# Side-chain swaps in a minibinder against TsaE

The binder covers an exposed strand edge on its target, along with a neighbouring patch of hydrophobic side chains bordered by glutamates and histidines. The target is the tRNA threonylcarbamoyladenosine biosynthesis protein TsaE from the Patescibacteria group. The 77-residue minibinder pairs its first strand with that edge and lays its second helix across the patch.

Target sequence: MISKNLEETQQIALDFVRNLQPKENEATVIGLYGDLGAGKTSFTQGLSKALGILETVVSPTFVIEKIYELTNQQFTHLIHIDAYRLEKSEELLHLGWKEIISDPKNLIAVEWPERVVDIMPEHIKIMLKALENADFREIEVVS

Starting binder sequence: PPIIIVIIVQLADGQEHEFRADLDNEEDLEAFIPALAELMKKASPSIAPILRAILDALERRLAAIRRRRRRRRYDDR

Folding the sequences together gives this model.
């Protein structure tokens, strides 16, 4: 899919999450792949909007984990993790990772999942790539 | 370098709670754990299990740090 701007990237994310169904026995995990500026955070903002979250000013990348309590959604929580600054995957284990990935009420979005590959469960891969036009992104959903 | 973790919890009413700790610093964990427990008392039943999972993991981390400090004292003898 080609996205021409931020709004289209967010619309793709909204459509994506509307077609998700919670799993029976485990969380739904999304890995957001792509270089800096590929649109991973913009995609996550689109997920957030679709889930009724009030958006605040974008948090700096040093915020490792943001937990959103949801209302009137199929999922009870959105957990947004930015692994860019993590030195070891063990750092997520100290944040309750094993318990969080076991709860089917959780939707988990991980930016930079390659930083924590050894603890990533089965997940949906969102592949984002900046194109020559600065506003254009290529977005692929790989299951 | 220190392992500094920042967690933000956004409640359904839009209130945000920020927690910041060096996960290798005993004093930081000793402050972080009660602060998170206080949020858990205010939390709805829906978010309490996530906060409990984090709290339990931090308590295990604190216990591990305390064991490591006791072992170091022994080895320095």
């Amino acid at each position: 899919m080609i996205s021409k701007n931020l709004e289209e990237t967010q619309q793709i994310a909204l459509d994506f999450v509307r077609n998700l169904q919670p799993k029976e026995n485990e969380a739904t995990v999304i890995g957001l792949y792509g270089d800096l500026g590929a649109g991973k955070t913009s995609f996550t903002q689109g997920l957030s909007k679709a889930l009724g979250i009030l958006e605040t000013v974008v948090s700096p990348t040093f915020v490792i984990e943001k937990i959103y309590e949801l209302t009137n959604q199929q999922f009870t929580h959105l957990i947004h993790i930015d692994a860019y600054r993590l030195e070891k995957s063990e750092e997520l284990l100290h944040l309750g990772w094993k318990e969080i990935i076991s709860d089917p009420k959780n939707l988990i979005a991980v930016e930079w999942p390659e930083r924590v590959v050894d603890i990533m469960p089965e997940h949906i891969k969102i592949m984002l790539k900046a194109l020559e036009n600065a506003d254009f992104r290529e977005i692929e959903v790989v299951s | 370098p220190p392992i500094i973790i920042v967690i933000i919890v956004q409640l359904a009413d839009g209130q945000e709670h920020e927690f910041r700790a060096d996960l290798d610093n005993e004093e930081d964990l000793e402050a972080f754990i009660p602060a998170l427990a206080e949020l858990m008392k205010k939390a709805s039943p829906s978010i309490a299990p996530i906060l409990r999972a984090i709290l339990d993991a931090l308590e295990r981390r604190l216990a591990a740090i305390r064991r490591r400090r006791r072992r170091r004292r022994y080895d320095d003898r």

All structures and binding effects here come from computation, not measurement. Each trial alters the parent sequence, meaning the best binder so far, and is compared with it.

## Trial 1: glutamate in place of Gln10, tryptophan in place of Ala12

Binder Gln10 pairs its backbone with target Ile67 and Glu69 and rests against Tyr68. Binder Ala12, in the following loop, touches target Glu69 and makes a backbone hydrogen bond to it. The double variant is dropped, as it is predicted to bind worse.

Those contacts persist, and Glu10 gains a salt bridge to target Lys66 but sits near target Glu55. Charge repulsion or tryptophan's bulk could be responsible.

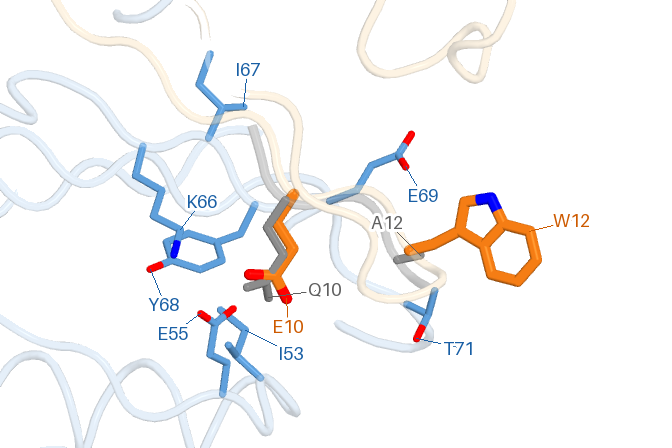
Glutamate in place of Gln10 and tryptophan in place of Ala12, with old side chains gray, new ones orange, and target residues including Glu55, Lys66 and Glu69 blue. These views use one predicted model apiece and draw its polar contacts as dashes; the text goes by what most predictions agree on, which may be fewer bonds.

## Trial 2: glutamine in place of both Ile8 and Arg61

Binder Ile8, on the paired strand, lies against target Val63 and Lys66, while the binder's helical Arg61 hydrogen-bonds to target His94. When both glutamines enter the parent sequence, predicted binding holds steady.

Both keep the old contacts, and Gln8 adds a hydrogen bond to target Lys66. That bond may only repay the cost of taking an amide away from water. Neither swap is kept.

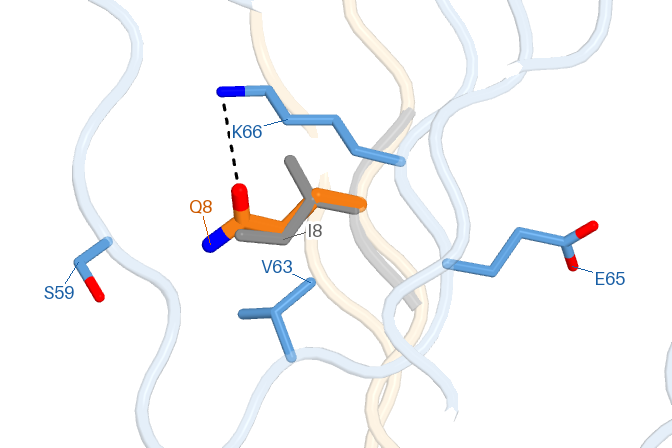
Glutamine in place of Ile8, with target Val63, Glu65 and Lys66.

## Trial 3: leucine in place of Ala12

Binder Ala12 contacts only target Glu69. With leucine there, the binder is predicted to hold the target about as tightly, so alanine stays.

Leu12 also reaches target Leu70 and Thr71, but extra contact at this rim of the site seems to be worth little.

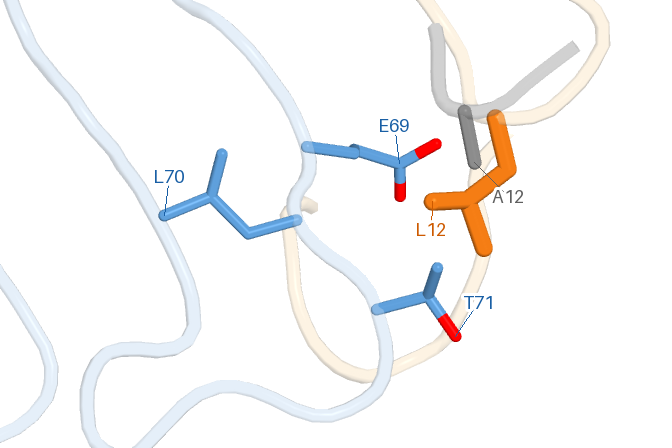
Leucine in place of Ala12, with target Glu69, Leu70 and Thr71.

## Trial 4: histidine in place of Leu11

Binder Leu11, near the end of the paired strand, only grazes target Glu69. The histidine mutant is classed as reducing predicted affinity and is discarded.

His11 is just as marginal a contact, but binder Ile47 and Ile50 lose their packing against target His77 and Ile79, respectively. Leucine may help position the helix from within the binder.

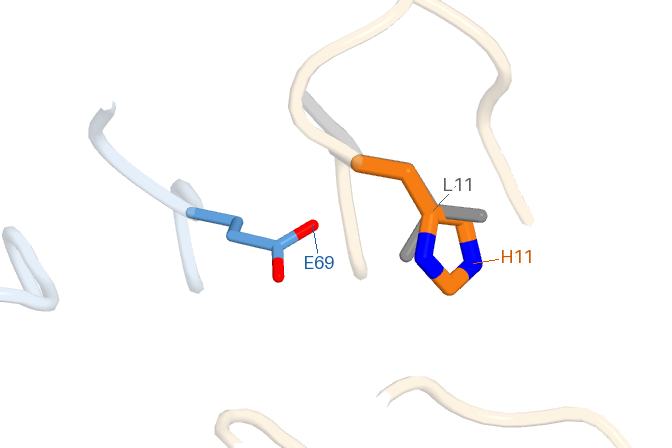
Histidine in place of Leu11, with target Glu69.

## Trial 5: valine in place of Ile8, glutamine in place of Glu16

Binder Ile8 touches target Val63 and Lys66. On the binder's second strand, Glu16 hydrogen-bonds to target Thr56 and forms a salt bridge with Lys66. This variant brings no predicted gain or loss and is not kept.

Val8, another beta-branched residue suited to strands, preserves the contacts. Gln16 gives up both polar links, which suggests that they contribute little.

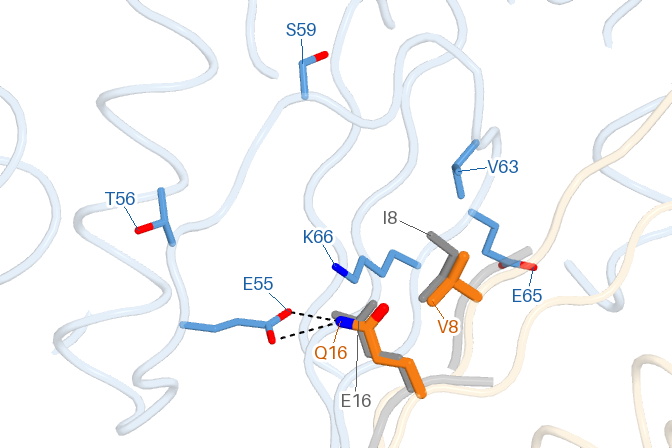
Valine in place of Ile8 and glutamine in place of Glu16, with target Thr56, Val63 and Lys66.

## Trial 6: valine in place of Ile54

Ile54, on the binder's second helix, lightly brushes target Glu65, Ile67, His94, Leu95 and Gly96. When valine is introduced, predicted binding declines, and the parent sequence stands.

Val54 no longer reaches target Ile67, and binder Ile50 loses contact with target Ile79. Isoleucine's extra carbon probably fills space between the proteins, even though no single contact is close.

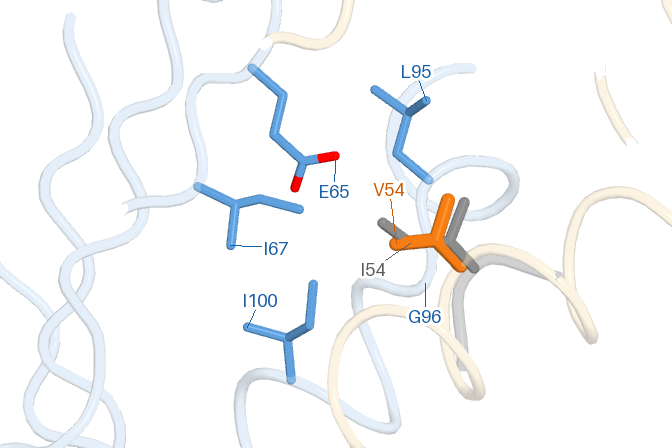
Valine in place of Ile54, with target Ile67, Leu95 and Gly96.

## Trial 7: phenylalanine in place of Ala12

Binder Ala12 sets its small side chain beside target Glu69. With phenylalanine, the binder is expected to bind less tightly, and the swap is dropped.

Phe12 keeps the backbone hydrogen bond and adds target Thr71, so the contacts do not explain the loss. Since leucine is tolerated, a rigid aromatic ring may fit this loop poorly, which could also apply to the earlier tryptophan.

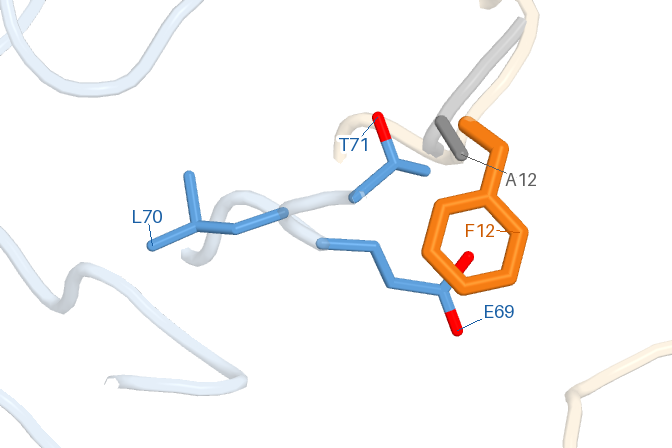
Phenylalanine in place of Ala12, with target Glu69, Leu70 and Thr71.

## Trial 8: asparagine in place of Ile7, leucine in place of Arg20

Binder Ile7 rests on target Leu95, and binder Arg20 skims target Phe62. The mutant is computed to be affinity-neutral and is set aside.

The binder shifts on the target. Asn7 pairs its backbone with target Glu65 and Ile67, Leu20 makes no lasting contact, and binder Ile5 trades target Ile64 and Leu95 for Phe62. The new arrangement seems to compensate for what it loses.

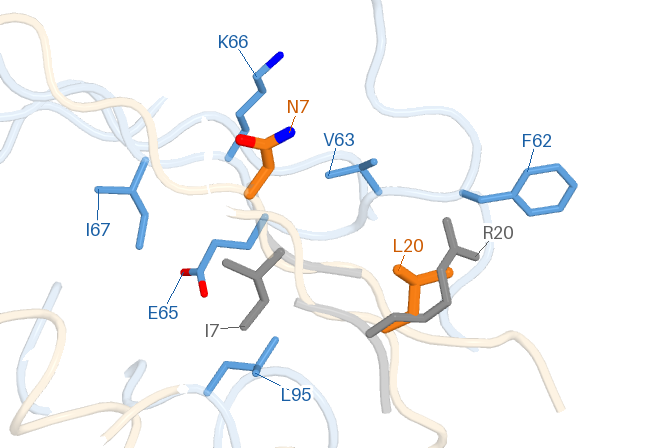
Asparagine in place of Ile7 and leucine in place of Arg20, with target Phe62, Glu65, Ile67 and Leu95.

## Trial 9: tyrosine in place of Glu16, methionine in place of Arg20

Both swaps fall on the binder's second strand, where Glu16 links to target Thr56 and Lys66 and Arg20 hardly reaches target Phe62. The variant is predicted to bind no better and no worse, leaving the parent sequence unchanged.

Tyr16 exchanges the polar links for packing against target Val57, and Met20 finds no stable partner. Again the salt bridge looks dispensable.

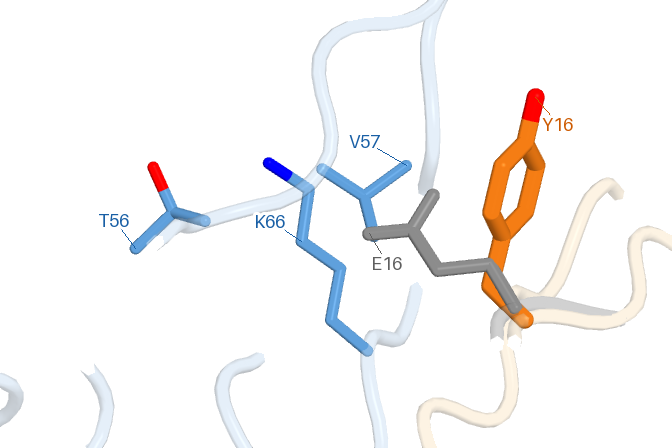
Tyrosine in place of Glu16, with target Thr56, Val57 and Lys66.

## Trial 10: valine in place of Ile3, isoleucine in place of Val6

Binder Ile3 touches target Glu91. Binder Val6 touches target Val63 and pairs with the backbone of Ile64 and Glu65. When the two swaps are introduced, modelled binding stays level, and neither is retained.

The old contacts remain, and Ile6 also reaches target Phe62. These similar side chains appear to serve about equally well.

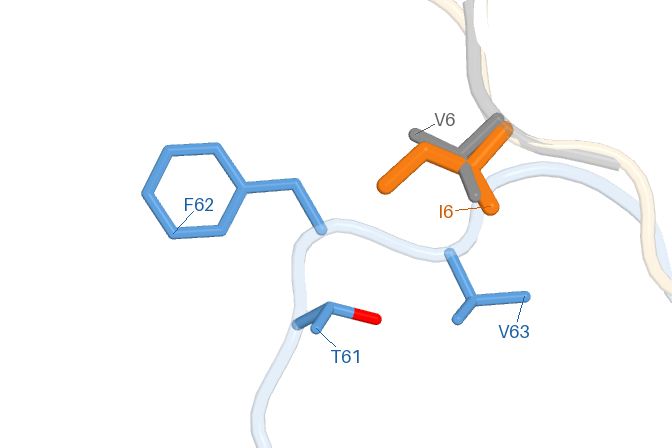
Isoleucine in place of Val6, with target Thr61, Phe62 and Val63.

## Trial 11: valine in place of Ile50, threonine in place of Leu58

On the binder's second helix, Ile50 sits among target Ile67, His77, Ile79 and Ile100, while binder Leu58 grazes target His94. With both swaps, the binder is predicted to bind just as tightly, and the parent sequence stays.

Val50 loses target Ile100 but keeps the other three, and Thr58 remains peripheral. A smaller hydrophobic residue at position 50 seems adequate, at least in this pairing.

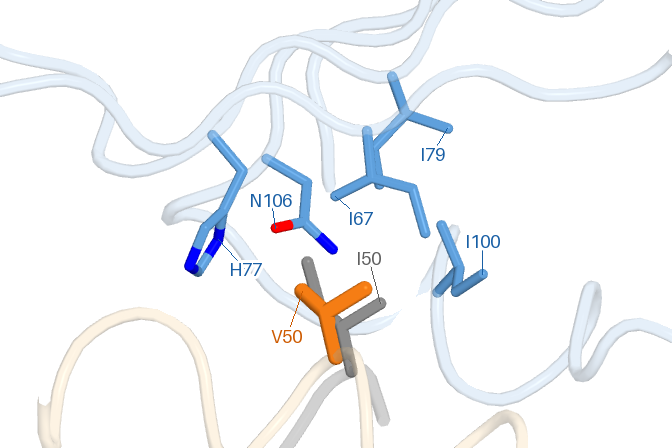
Valine in place of Ile50, with target Ile67, His77, Ile79 and Ile100.

## Trial 12: leucine in place of Ile50

Binder Ile50 occupies the largely hydrophobic pocket formed by target Ile67, His77, Ile79 and Ile100. The leucine variant is a keeper: it is predicted to bind far better and becomes the parent sequence.

Leu50 keeps all of these except target Ile67. Elsewhere, binder Leu23 moves from target His94 to Leu95, and binder Ile5 from target Leu95 to Glu91. The contacts alone do not explain so large a gain. Leucine favors helices more than isoleucine or valine does, and its branching farther from the backbone may fit the pocket better.

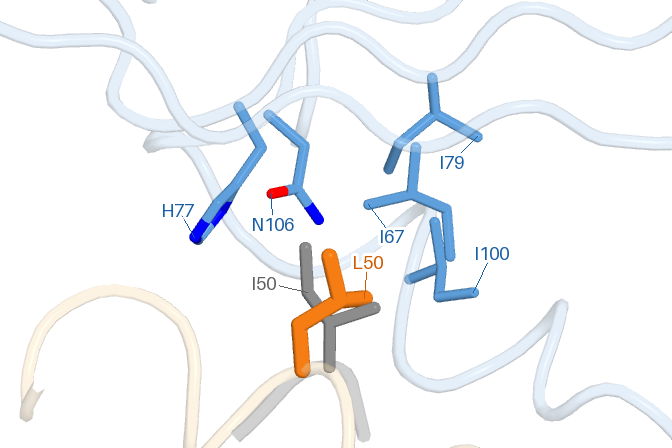
Leucine in place of Ile50, with target Ile67, His77, Ile79 and Ile100.

## Trial 13: arginine in place of Gln10, asparagine in place of Glu16

Binder Gln10 lies against target Tyr68, and binder Glu16 forms its salt bridge with target Lys66. The mutant is classed as sharply reducing predicted affinity and is discarded.

Arg10 keeps the strand pairing and adds contact with target Glu55, while Asn16 loses the salt bridge. Earlier variants tolerate that loss, so suspicion leans toward arginine, though neither swap is tested alone.

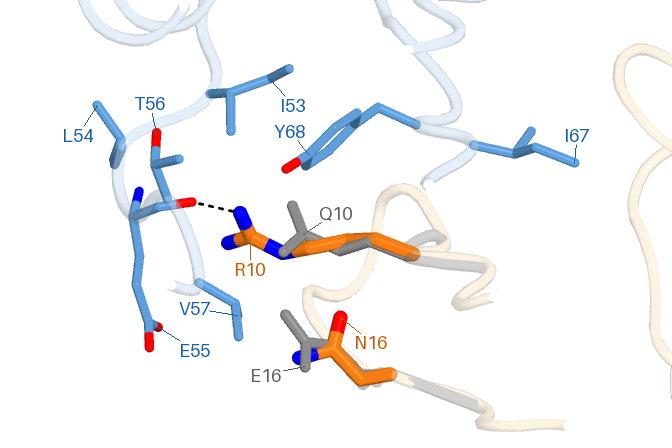
Arginine in place of Gln10 and asparagine in place of Glu16, with target Glu55, Val57 and Tyr68.

## Trial 14: serine in place of Ile3, asparagine in place of Ser46

Binder Ile3 now touches target Glu87. Binder Ser46, just before the second helix, hydrogen-bonds to target Glu69 and, through its backbone, to His77. When both swaps are introduced, predicted binding improves, and both join the parent sequence.

Ser3 hydrogen-bonds to target Glu91. Asn46 gives up target Glu69, keeps the His77 bond and settles against Thr76. A hydroxyl plausibly suits the acidic surroundings of position 3, but either swap could supply the gain.

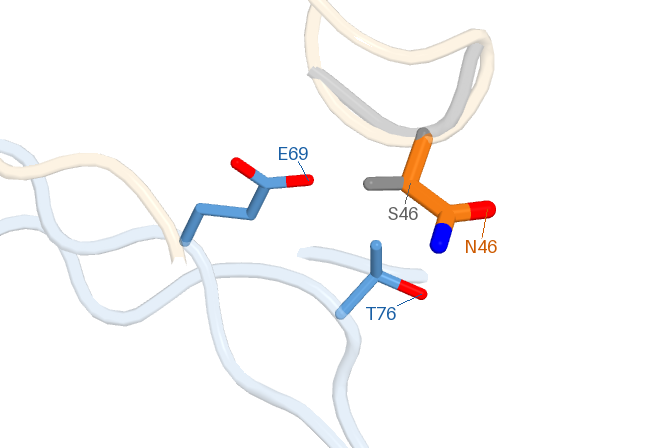
Asparagine in place of Ser46, with target Glu69 and Thr76.

## Trial 15: proline in place of Ile8, lysine in place of Leu58

Binder Ile8 pairs its backbone with target Glu65 and Ile67, while binder Leu58 only brushes target His94 and Leu95. With these swaps, the binder is predicted to bind far less tightly, and both are dropped.

No reliable bound structure emerges. Proline is the likelier cause: unlike glutamine and valine, it lacks the backbone NH needed for strand pairing.

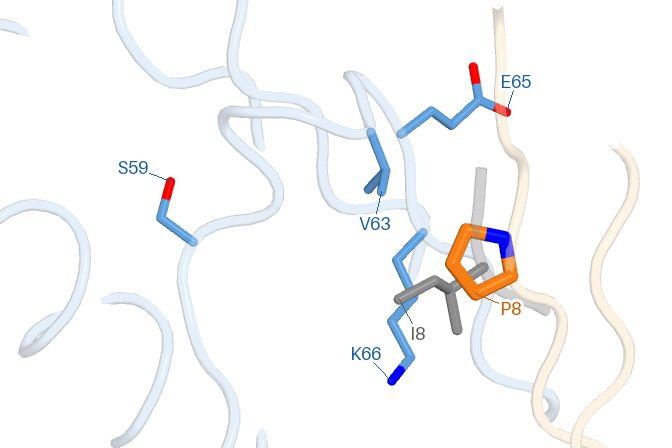
Proline in place of Ile8, with target Val63, Glu65 and Lys66.

## Trial 16: valine in place of Ile8, lysine in place of Glu59

Binder Ile8 contacts target Val63 and Lys66, whereas the binder's helical Glu59 has no regular partner on the target. The mutant is predicted to be affinity-neutral and is not carried forward.

Val8 preserves packing and pairing. Lys59 also stays clear of the target, probably why the charge reversal matters little.

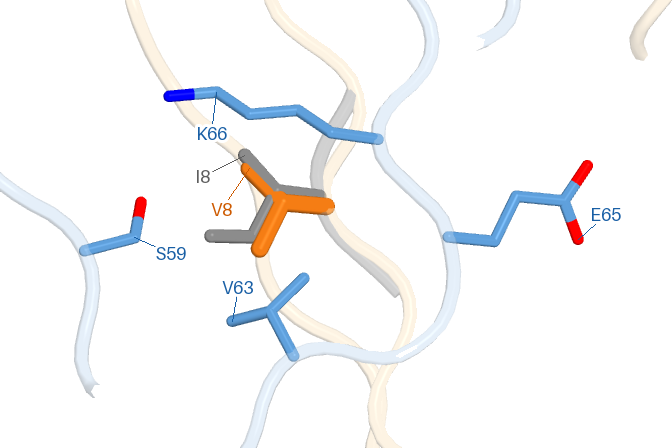
Valine in place of Ile8, with target Ser59, Val63, Glu65 and Lys66.

## Trial 17: arginine in place of Leu11

Binder Leu11 still makes only glancing contact with target Glu69. The arginine variant is dropped, with far worse predicted binding.

Arg11 does form a salt bridge with target Glu69, while binder Ile7 loses contact with target Glu65. As with histidine, removing a hydrophobic support from the binder may be the cost, and the new charge pair does not cover it.

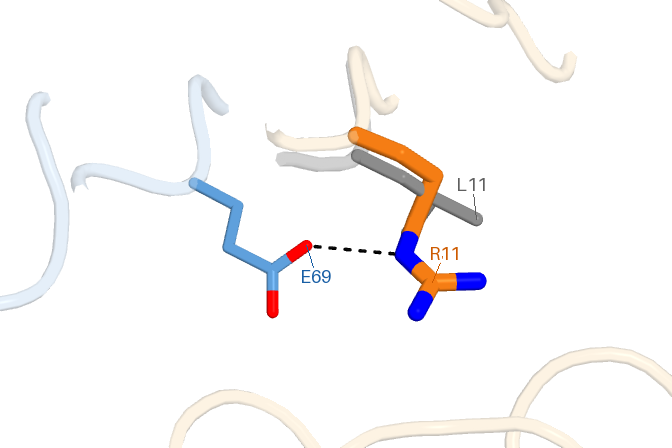
Arginine in place of Leu11, with target Glu69.

## Trial 18: valine in place of Ile8, aspartate in place of Leu11

Binder Ile8 lies on target Val63 and Lys66, and binder Leu11 sits at the fringe of target Glu69. When both swaps are introduced, predicted binding declines, and the parent sequence stands.

Val8 keeps its contacts, and Asp11 scarcely meets the target. Valine has twice appeared in neutral variants, so the loss of leucine is the probable cause.

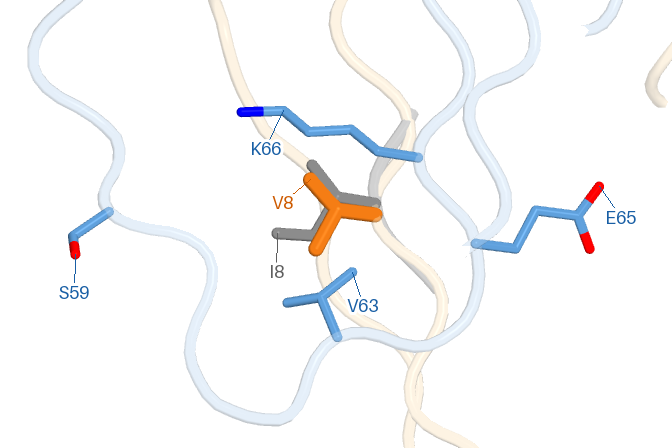
Valine in place of Ile8, with target Val63, Glu65 and Lys66.

## The resulting design

The best design comes from trial 14 and carries serine in place of Ile3, asparagine in place of Ser46 and leucine in place of Ile50. It is predicted to bind far better than the starting binder, and its interface is modelled with confidence.

Final binder sequence: PPSIIVIIVQLADGQEHEFRADLDNEEDLEAFIPALAELMKKASPNIAPLLRAILDALERRLAAIRRRRRRRRYDDR

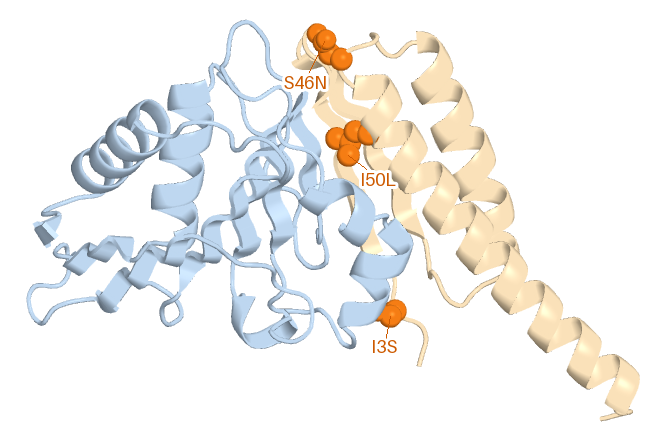
The whole final complex, with the target pale blue, the binder pale orange, and the side chains of binder Ser3, Asn46 and Leu50 as orange spheres.

## What this target wants from a binder

The predictions favor an unbroken binder strand, with Val6, Ile8 and Gln10 pairing along the target's edge from Phe62 to Glu69, and hydrophobic binder Ile5 and Ile7 reaching target Leu95. Binder position 8 accepts isoleucine, valine or glutamine, but proline is best avoided. Glutamine is the safest choice at 10, although its charged replacements appear only in double swaps.

On the binder's helix, the predictions favor leucine at 50, against target His77, Ile79 and Ile100, and isoleucine over valine at 54, beside target Leu95. In its loops, polar Ser3 and Asn46 are favored as a pair.

Binder position 11 is best left as leucine, since every polar or charged replacement accompanies weaker predicted binding, and position 12 is best kept free of aromatic rings. Extra salt bridges and rim contacts are no guarantee of a predicted gain; backbone pairing and hydrophobic fit seem to count for more.